# Side-chain replacements in a minibinder for an ABC transporter substrate-binding protein

The starting design is a 71-residue minibinder that sets three helices and its N-terminal loop against an ABC transporter substrate-binding protein from Pseudomonadota. All structures and binding effects described here are inferred by computation, not observed in experiments.

Target: MKPSRCLRPRSSMSNVKISLLIACFATANLVAHPSEPNIYKCSTPAVTMLQEMSNTLMKEYAHEKTKLKDSTAIKSYAKRVTSNALLPSLDAEYMAKQIVGRYHWNNARSRDKQAFVESYKTLIAMEYSDFLLDSSNDENHLKFYPSRRNTPAQTIVLATVNTDRKKSTIGFYMHCVNNTVINNLPYKTWMIYDITLDNISYLDQFKVAASSTVRNSGLPGLTKKINEMIAKRKD

Starting design: RRRYFLLSFFFGRFMIDFLEAIERLGYNDDGTPFSRKQLRLFFRKSFELFLDGEFGDPRAIDRVRREVVRA

Co-folded model of the target and the binder:
């Protein structure tokens, strides 16, 4: 009398087939995938990439605005735009590493690195989804221009922001790397790794502000602090 | 008076609110604009408030402004 456990290979093969189907659907369901990956390609000047991305997003918003009746719809649109266009151009893993510093990053557990990066990405997405686009008939487009500090590997793209009383310069610090969000591209992409306001680095300020938490409580401590802020912001 | 200039390329609400804080509070008592060093300190201390969930408190931002003026 043969044990029924001799049929485990068939059960194992069924489980493998099920897992493969789920993975295929999950990959296809990541069709909230980024806008055309070619727009990030490093053979395109970074200034052109950011200008075209901005123009496309403004055009899409102008079209979608007629359908957006309330703040919930606007937030959903902003979250989709952030996830589809902006996050694939942000090197959040590189930025997270810089924020915590080399010593603490290299000595952290892989799960703690992953948890911190995911919390940081969630914070970014929340920050952008709270932002309202108020330009339905406004011809003010964000204009980008190159800085003088450019190499094939690194470039800075500038934009000017005008308020009623002040003109500020935003710097987008970009490097040409293998994309850490869009998998299996046969080419490197421009990714933003820092943003400056009047030459003040966002990344440097985050690093300094986080330094005592990282020193005293490691990546889990900083992750907890970010998650608490995220929880306070949810309505 | 919303501006869309930061939507596509910035870290959202903190930076918009900080730009507004500079426009309102980014001046010394004699009316001169903050220097780059003062702006860096103002940015850092404001970001510390943001991480603690206190950046939306006008009293906290005003205290930070006073600290920057005296530094």
């Amino acid at each position: 009398m043969k044990p029924s456990r001799c049929l485990r290979p068939r059960s194992s093969m069924s489980n493998v087939k099920i897992s493969l189907l789920i993975a295929c659907f999950a990959t296809a369901n990541l069709v909230a995938h980024p806008s055309e990956p070619n727009i990030y390609k490093c053979s395109t000047p970074a200034v052109t990439m950011l200008q075209e991305m901005s123009n496309t997003l403004m055009k899409e918003y102008a079209h979608e605005k007629t359908k957006l009746k309330d703040s919930t719809a606007i937030k959903s649109y902003a979250k989709r735009v952030t996830s589809n266009a902006l996050l694939p151009s942000l090197d959040a893993e590189y930025m997270a590493k810089q924020i915590v510093g080399r010593y603490h990053w290299n000595n952290a557990r892989s799960r703690d690195k992953q948890a911190f990066v995911e919390s940081y990405k969630t914070l970014i997405a929340m920050e952008y989804s709270d932002f309202l686009l108020d330009s339905s008939n406004d011809e003010n487009h964000l204009k980008f221009y190159p800085s003088r500090r450019n190499t094939p590997a690194q470039t800075i793209v500038l934009a000017t922001v005008n308020t009623d009383r002040k003109k500020s310069t935003i710097g987008f610090y970009m490097h040409c790397v293998n994309n850490t969000v869009i998998n299996n591209l046969p080419y490197k992409t421009w990714m933003i790794y820092d943003i400056t306001l009047d030459n003040i680095s966002y990344l440097d300020q985050f690093k300094v502000a986080a330094s005592s938490t990282v020193r005293n409580s490691g990546l889990p401590g900083l992750t907890k602090k970010i998650n608490e802020m995220i929880a306070k912001r949810k309505d | 008076r919303r501006r869309y200039f930061l939507l596509s390329f910035f870290f959202g609400r903190f930076m918009i609110d900080f730009l507004e804080a500079i426009e309102r509070l980014g001046y010394n008592d004699d009316g001169t604009p903050f220097s780059r060093k003062q702006l860096r300190l103002f940015f850092r201390k404001s970001f510390e408030l943001f991480l603690d969930g206190e950046f939306g408190d006008p009293r906290a931002i005003d205290r930070v402004r006073r600290e920057v003026v005296r530094a």

In binder helix 1, F9 and F11 rest against target M53 and I195, while the backbone of F10 hydrogen-bonds to target Y128. Helix 2 begins with backbone hydrogen bonds to target E127, then gathers M15, F18 and L19 around target L197. Helix 3 lays F43, F47 and L51 along target Y202, F206 and A209. Salt bridges join R3 to target D164 and D52 to target K225.

Residues belong to the binder unless marked as the target's. Each candidate is compared with the baseline, the best design so far, and its replacements are kept only if predicted affinity increases.

1. With Y4N and F10M, predicted affinity decreases sharply. Position 4 leaves target N140 and only grazes target F131. M10 keeps the backbone hydrogen bond to target Y128 and lies against target F172. Losing either aromatic ring could be costly, but their effects cannot be separated.

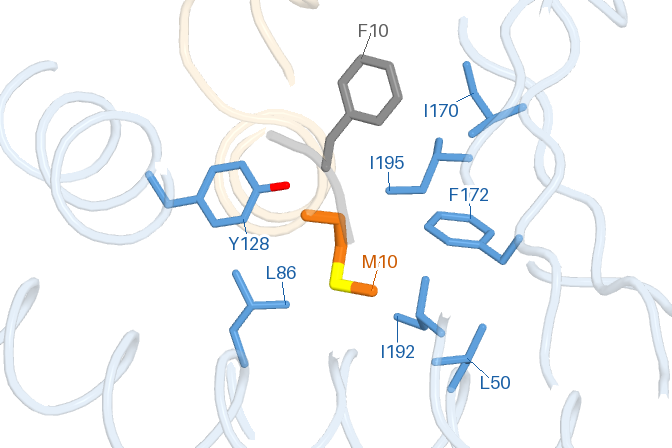
F10M near target Y128 and F172, with the old side chain gray, the new one orange and target residues blue. Dashes in these pictures mark polar contacts in a single prediction; only those that persist from model to model count as bonds in the text.

2. R40E leaves predicted affinity essentially unchanged. The arginine in helix 3 skims target I200 and Q205, whereas glutamate settles against target I200, and R36 meets target N199. This position appears to tolerate either charge.

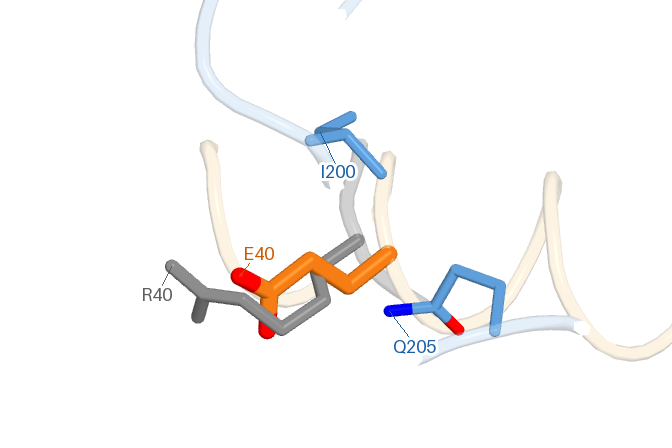
R40E beside target I200 and Q205.

3. The candidate carrying F14P and D52E is predicted to bind much more weakly, and it cannot be placed reliably. In the baseline, the F14 backbone bonds to target E127 and D52 pairs with target K225. Proline lacks an amide hydrogen and glutamate lengthens the acidic side chain, so either might disrupt an interaction.

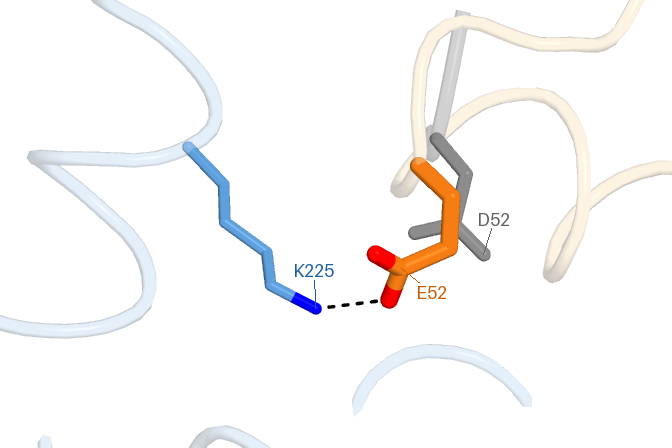
D52E with target K225.

4. R44M decreases predicted affinity. Methionine touches target V208 just as arginine does, so the local contact offers no explanation. Elsewhere, F10 gains contact with target S54, while E23 loses its hydrogen bond to target T163.

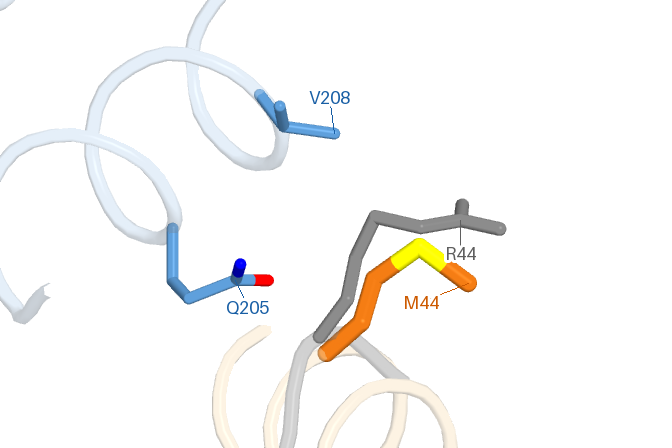
R44M near target Q205 and V208.

5. Together, M15S and E23K greatly decrease predicted affinity, leaving the binding arrangement uncertain. In the baseline, M15 covers target L197 and Y202, and E23 hydrogen-bonds to target T163 and R165. Lost nonpolar bulk, lost hydrogen-bond acceptors or both may be responsible.

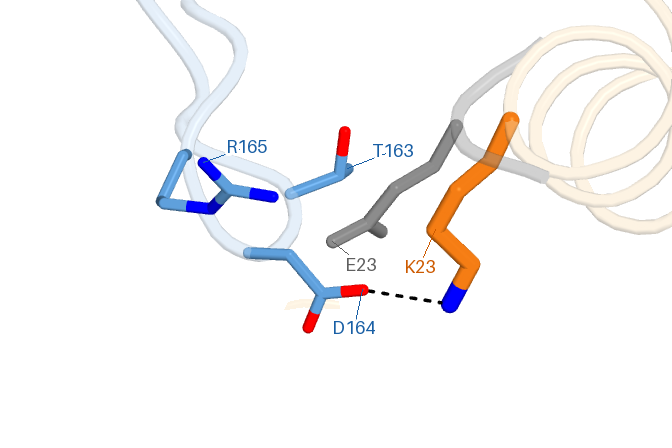
E23K with target T163, D164 and R165.

6. With F43H, the design is predicted to bind more weakly. Histidine keeps this helix 3 position against target I200 and Q205 but no longer reaches target Y202. The smaller, more polar ring probably suits this largely nonpolar patch less well.

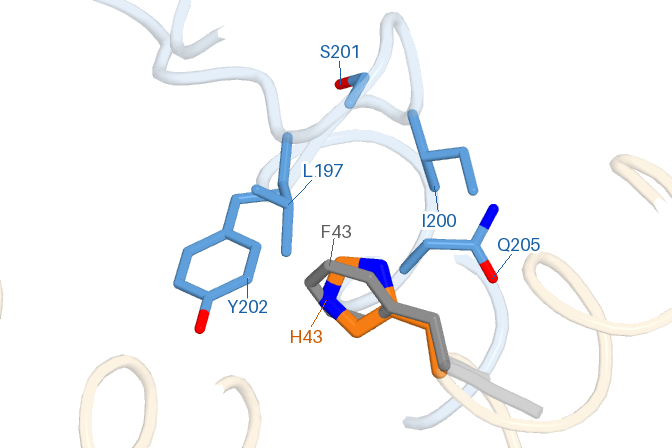
F43H among target I200, Y202 and Q205.

7. Combining R2T with F5Q decreases predicted affinity. Position 2 gives up its contact with target D134. Where F5 only brushes target F131, Q5 hydrogen-bonds to the backbone of target L132 and D134, and R1 gains a salt bridge to the latter. These new polar contacts apparently fail to compensate.

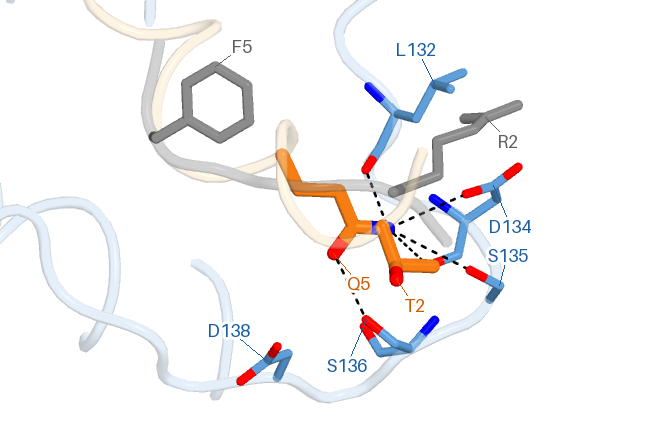
F5Q and R2T near target L132, D134 and S136, with the old binder superimposed on the new pose.

8. Predicted affinity decreases with E48K. Glutamate in helix 3 sits against target A209, whereas lysine makes only glancing contact with target A209 and S212. Looser packing or the reversed charge may account for the loss.

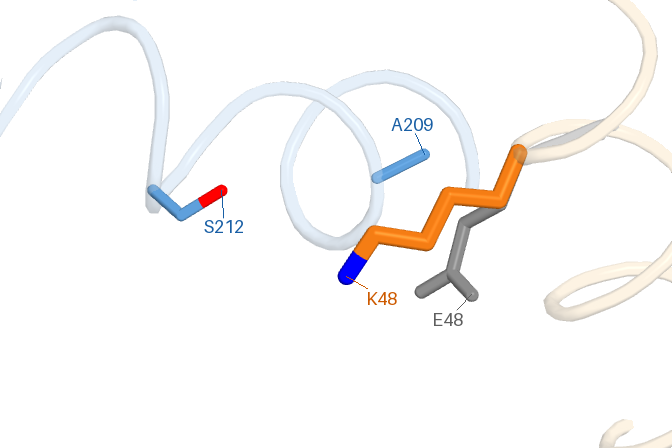
E48K beside target A209 and S212.

9. The F34W candidate is predicted to bind more tightly and becomes the baseline. Neither ring at this loop position makes lasting contact with the target. Elsewhere, R36 and R40 come to rest against target I200, and E23 against target T163, although E23 loses its bond to target R165. The benefit is probably indirect, perhaps through the positioning of neighboring helices.

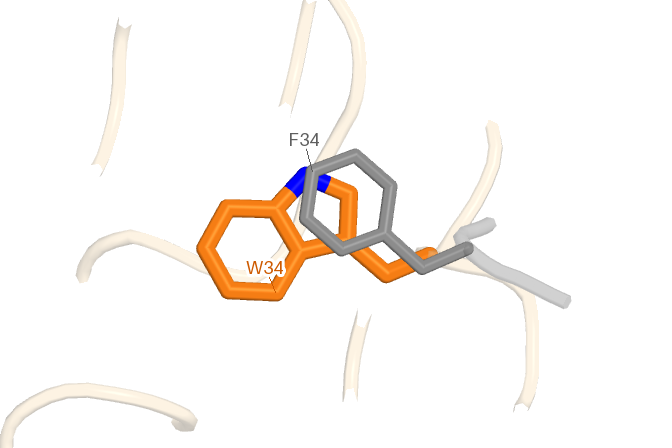
F34W, with no target residue close enough to be drawn.

10. I22M makes no appreciable difference to predicted affinity and is not kept. Isoleucine scarcely reaches target L197, and methionine finds no consistent partner. Y27 loses a hydrogen bond to target R165 without evident cost. Position 22 in helix 2 seems peripheral.

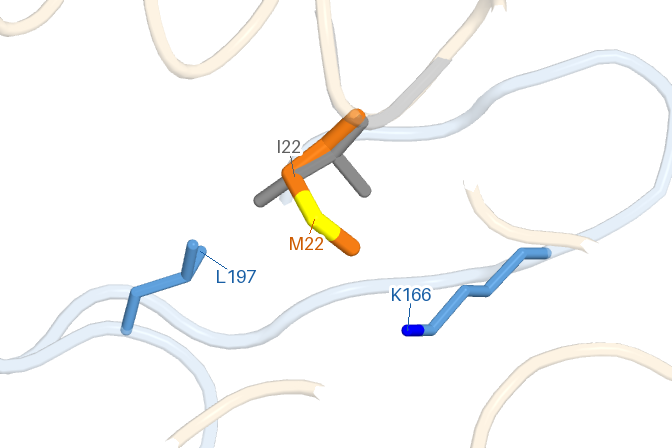
I22M near target K166 and L197.

11. Pairing F10M with R36S causes a large decrease in predicted affinity, and no dependable complex emerges. In the baseline, F10 nestles among target S54, L142, F144 and F172, and R36 touches target I200. Both candidates containing F10M fare badly, which suggests that the ring matters, although neither isolates it.

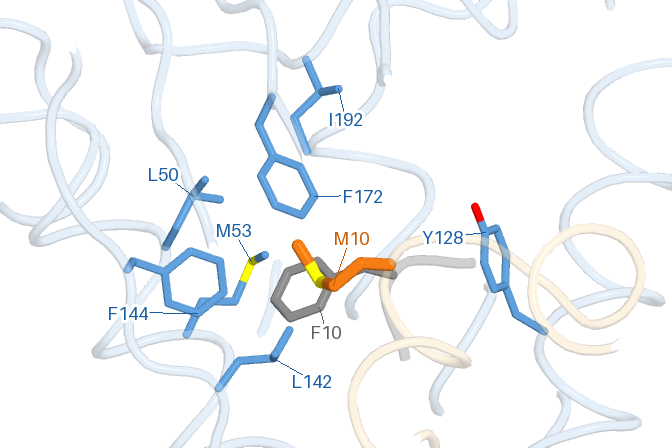
F10M among target L142, F144 and F172.

12. The design with L39H is predicted to bind more weakly. Both side chains lie at the fringe of the interface near target K166 and I200, but a faint contact with target D198 disappears, and R36 leaves target I200. Histidine may unsettle this part of helix 3.

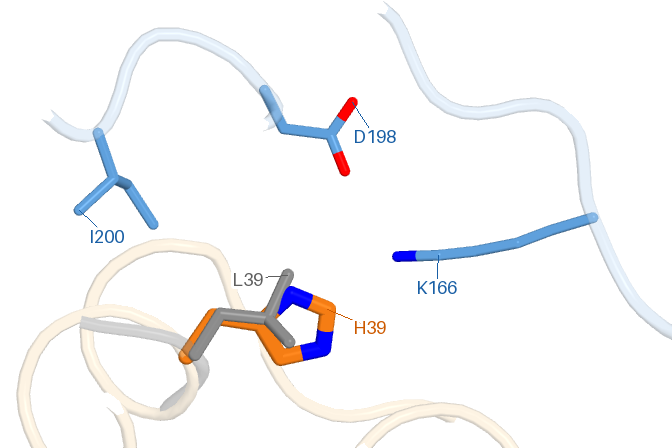
L39H with target K166, D198 and I200.

13. When R13E accompanies L51M, predicted affinity decreases steeply. E13 forms a salt bridge with target R233 but loses the backbone hydrogen bonds to target E127. M51 retains target F206 while trading target A209 and A210 for target K225 and M229. Either rearrangement could outweigh the new charge pair.

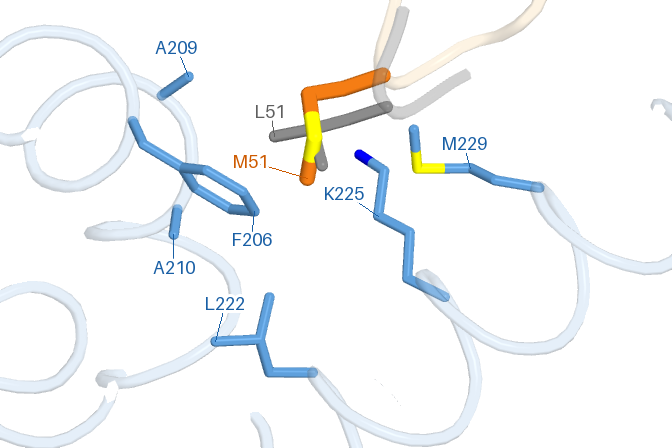
L51M among target F206, A209, A210, K225 and M229.

14. The F11E candidate is predicted to bind far more weakly. Phenylalanine lies against target I170 and I195, whereas glutamate keeps only the latter, adding a backbone hydrogen bond to target Y128. Burying a carboxylate beside these isoleucines probably costs more than that bond returns.

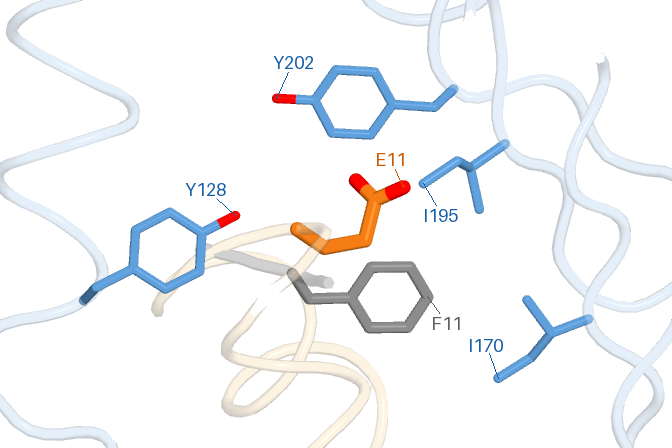
F11E near target Y128, I170 and I195.

15. R13D increases predicted affinity and joins F34W in the baseline. Arginine at the start of helix 2 lies near a like charge, target R233, and aspartate turns this into a salt bridge. Unlike glutamate in candidate 13, it also preserves the backbone bonds to target E127. That combination seems to outweigh the nearby negative charges of target E127 and D130.

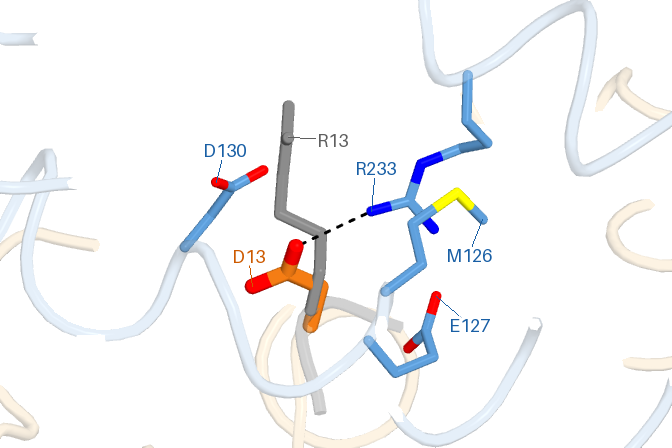
R13D with target E127, D130 and R233.

16. With R2Y, predicted affinity decreases. In the baseline, the R2 backbone hydrogen-bonds to target D134 and S136, but tyrosine merely brushes target L132. The replacement probably shifts the loop, and new contacts from Y4 to target N140 and N162 do not make up for it.

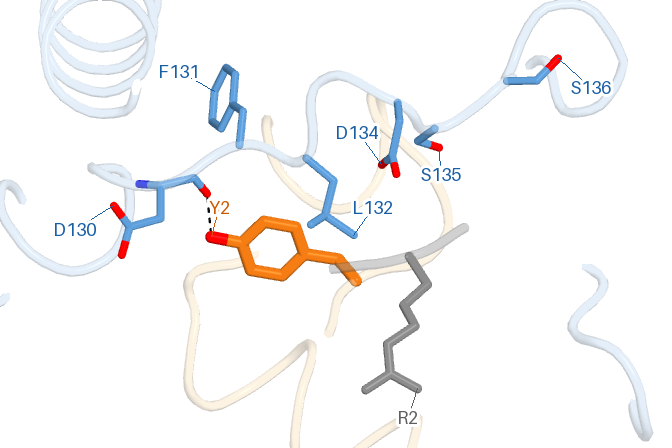
R2Y near target L132, D134 and S136.

17. E48L greatly decreases predicted affinity, and the binder's placement becomes uncertain. Glutamate's contact with target A209 does not explain so large an effect. Since lysine also fares poorly here, the negative charge may matter.

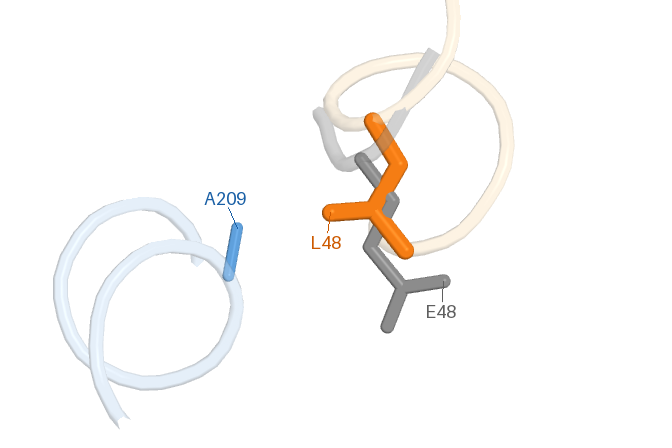
E48L beside target A209.

18. With L19F and F47A, the design is predicted to bind more tightly, and both replacements are kept. F19 retains target L197 and extends to target V161, T163 and S168. A47 keeps target F206 but relinquishes target Y202, Q205 and A209, while F14 gains contact with target Y202 and F206. Removing one ring may make room for another, although neither replacement can be credited alone.

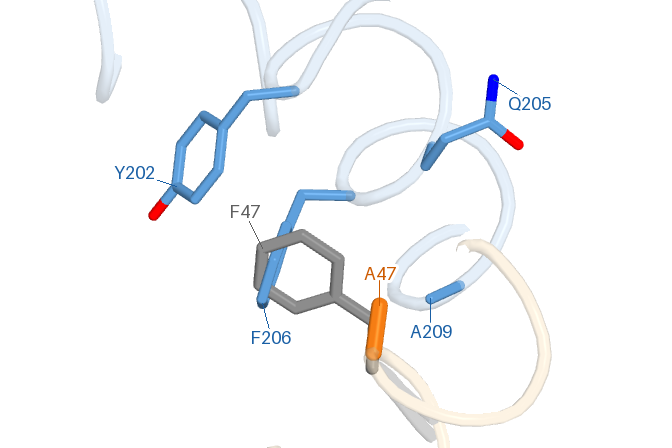
F47A among target Y202, Q205, F206 and A209.

The best design overall is candidate 18, which carries R13D, L19F, F34W and F47A and is predicted to bind much more tightly than the starting design.

Final design: RRRYFLLSFFFGDFMIDFFEAIERLGYNDDGTPWSRKQLRLFFRKSAELFLDGEFGDPRAIDRVRREVVRA

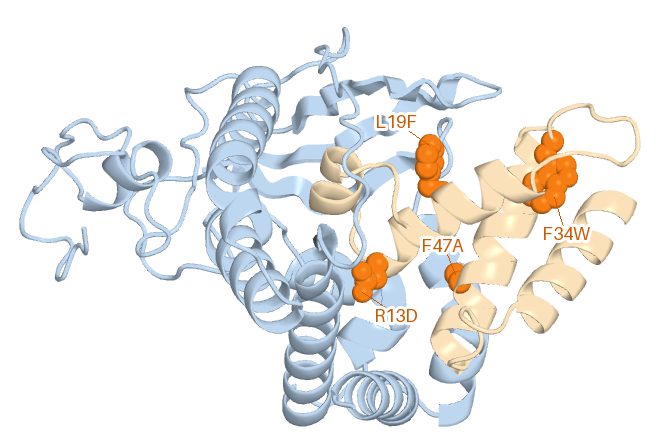
The final complex, with the target pale blue, the binder pale orange and side chains that differ from the start as orange spheres.

For this target, the predictions favor a broad hydrophobic interface supported by specific polar contacts. In helix 1, F5, L6, L7, F9, F10 and F11 cover mostly nonpolar surface, with the clearest evidence for a large nonpolar side chain at position 11. In helices 2 and 3, F14, M15, F18, F19, F43, F50 and L51 surround target L197, Y202 and F206. An aromatic residue at 19 is favored in combination with a small one at 47, and tryptophan at 34 appears to help from outside the interface.

Among polar residues, the predictions favor aspartate at 13, which pairs with target R233 while its backbone holds target E127. They also favor retaining arginine at 2 and 44 and glutamate at 48, and the best design keeps the salt bridges from R3 and D52. Positions 22 and 40 tolerate the replacements tried. The changes to avoid are a carboxylate at 11, histidine at 39 or 43, and replacements that disturb the backbone hydrogen bonds of the N-terminal loop or the start of helix 2.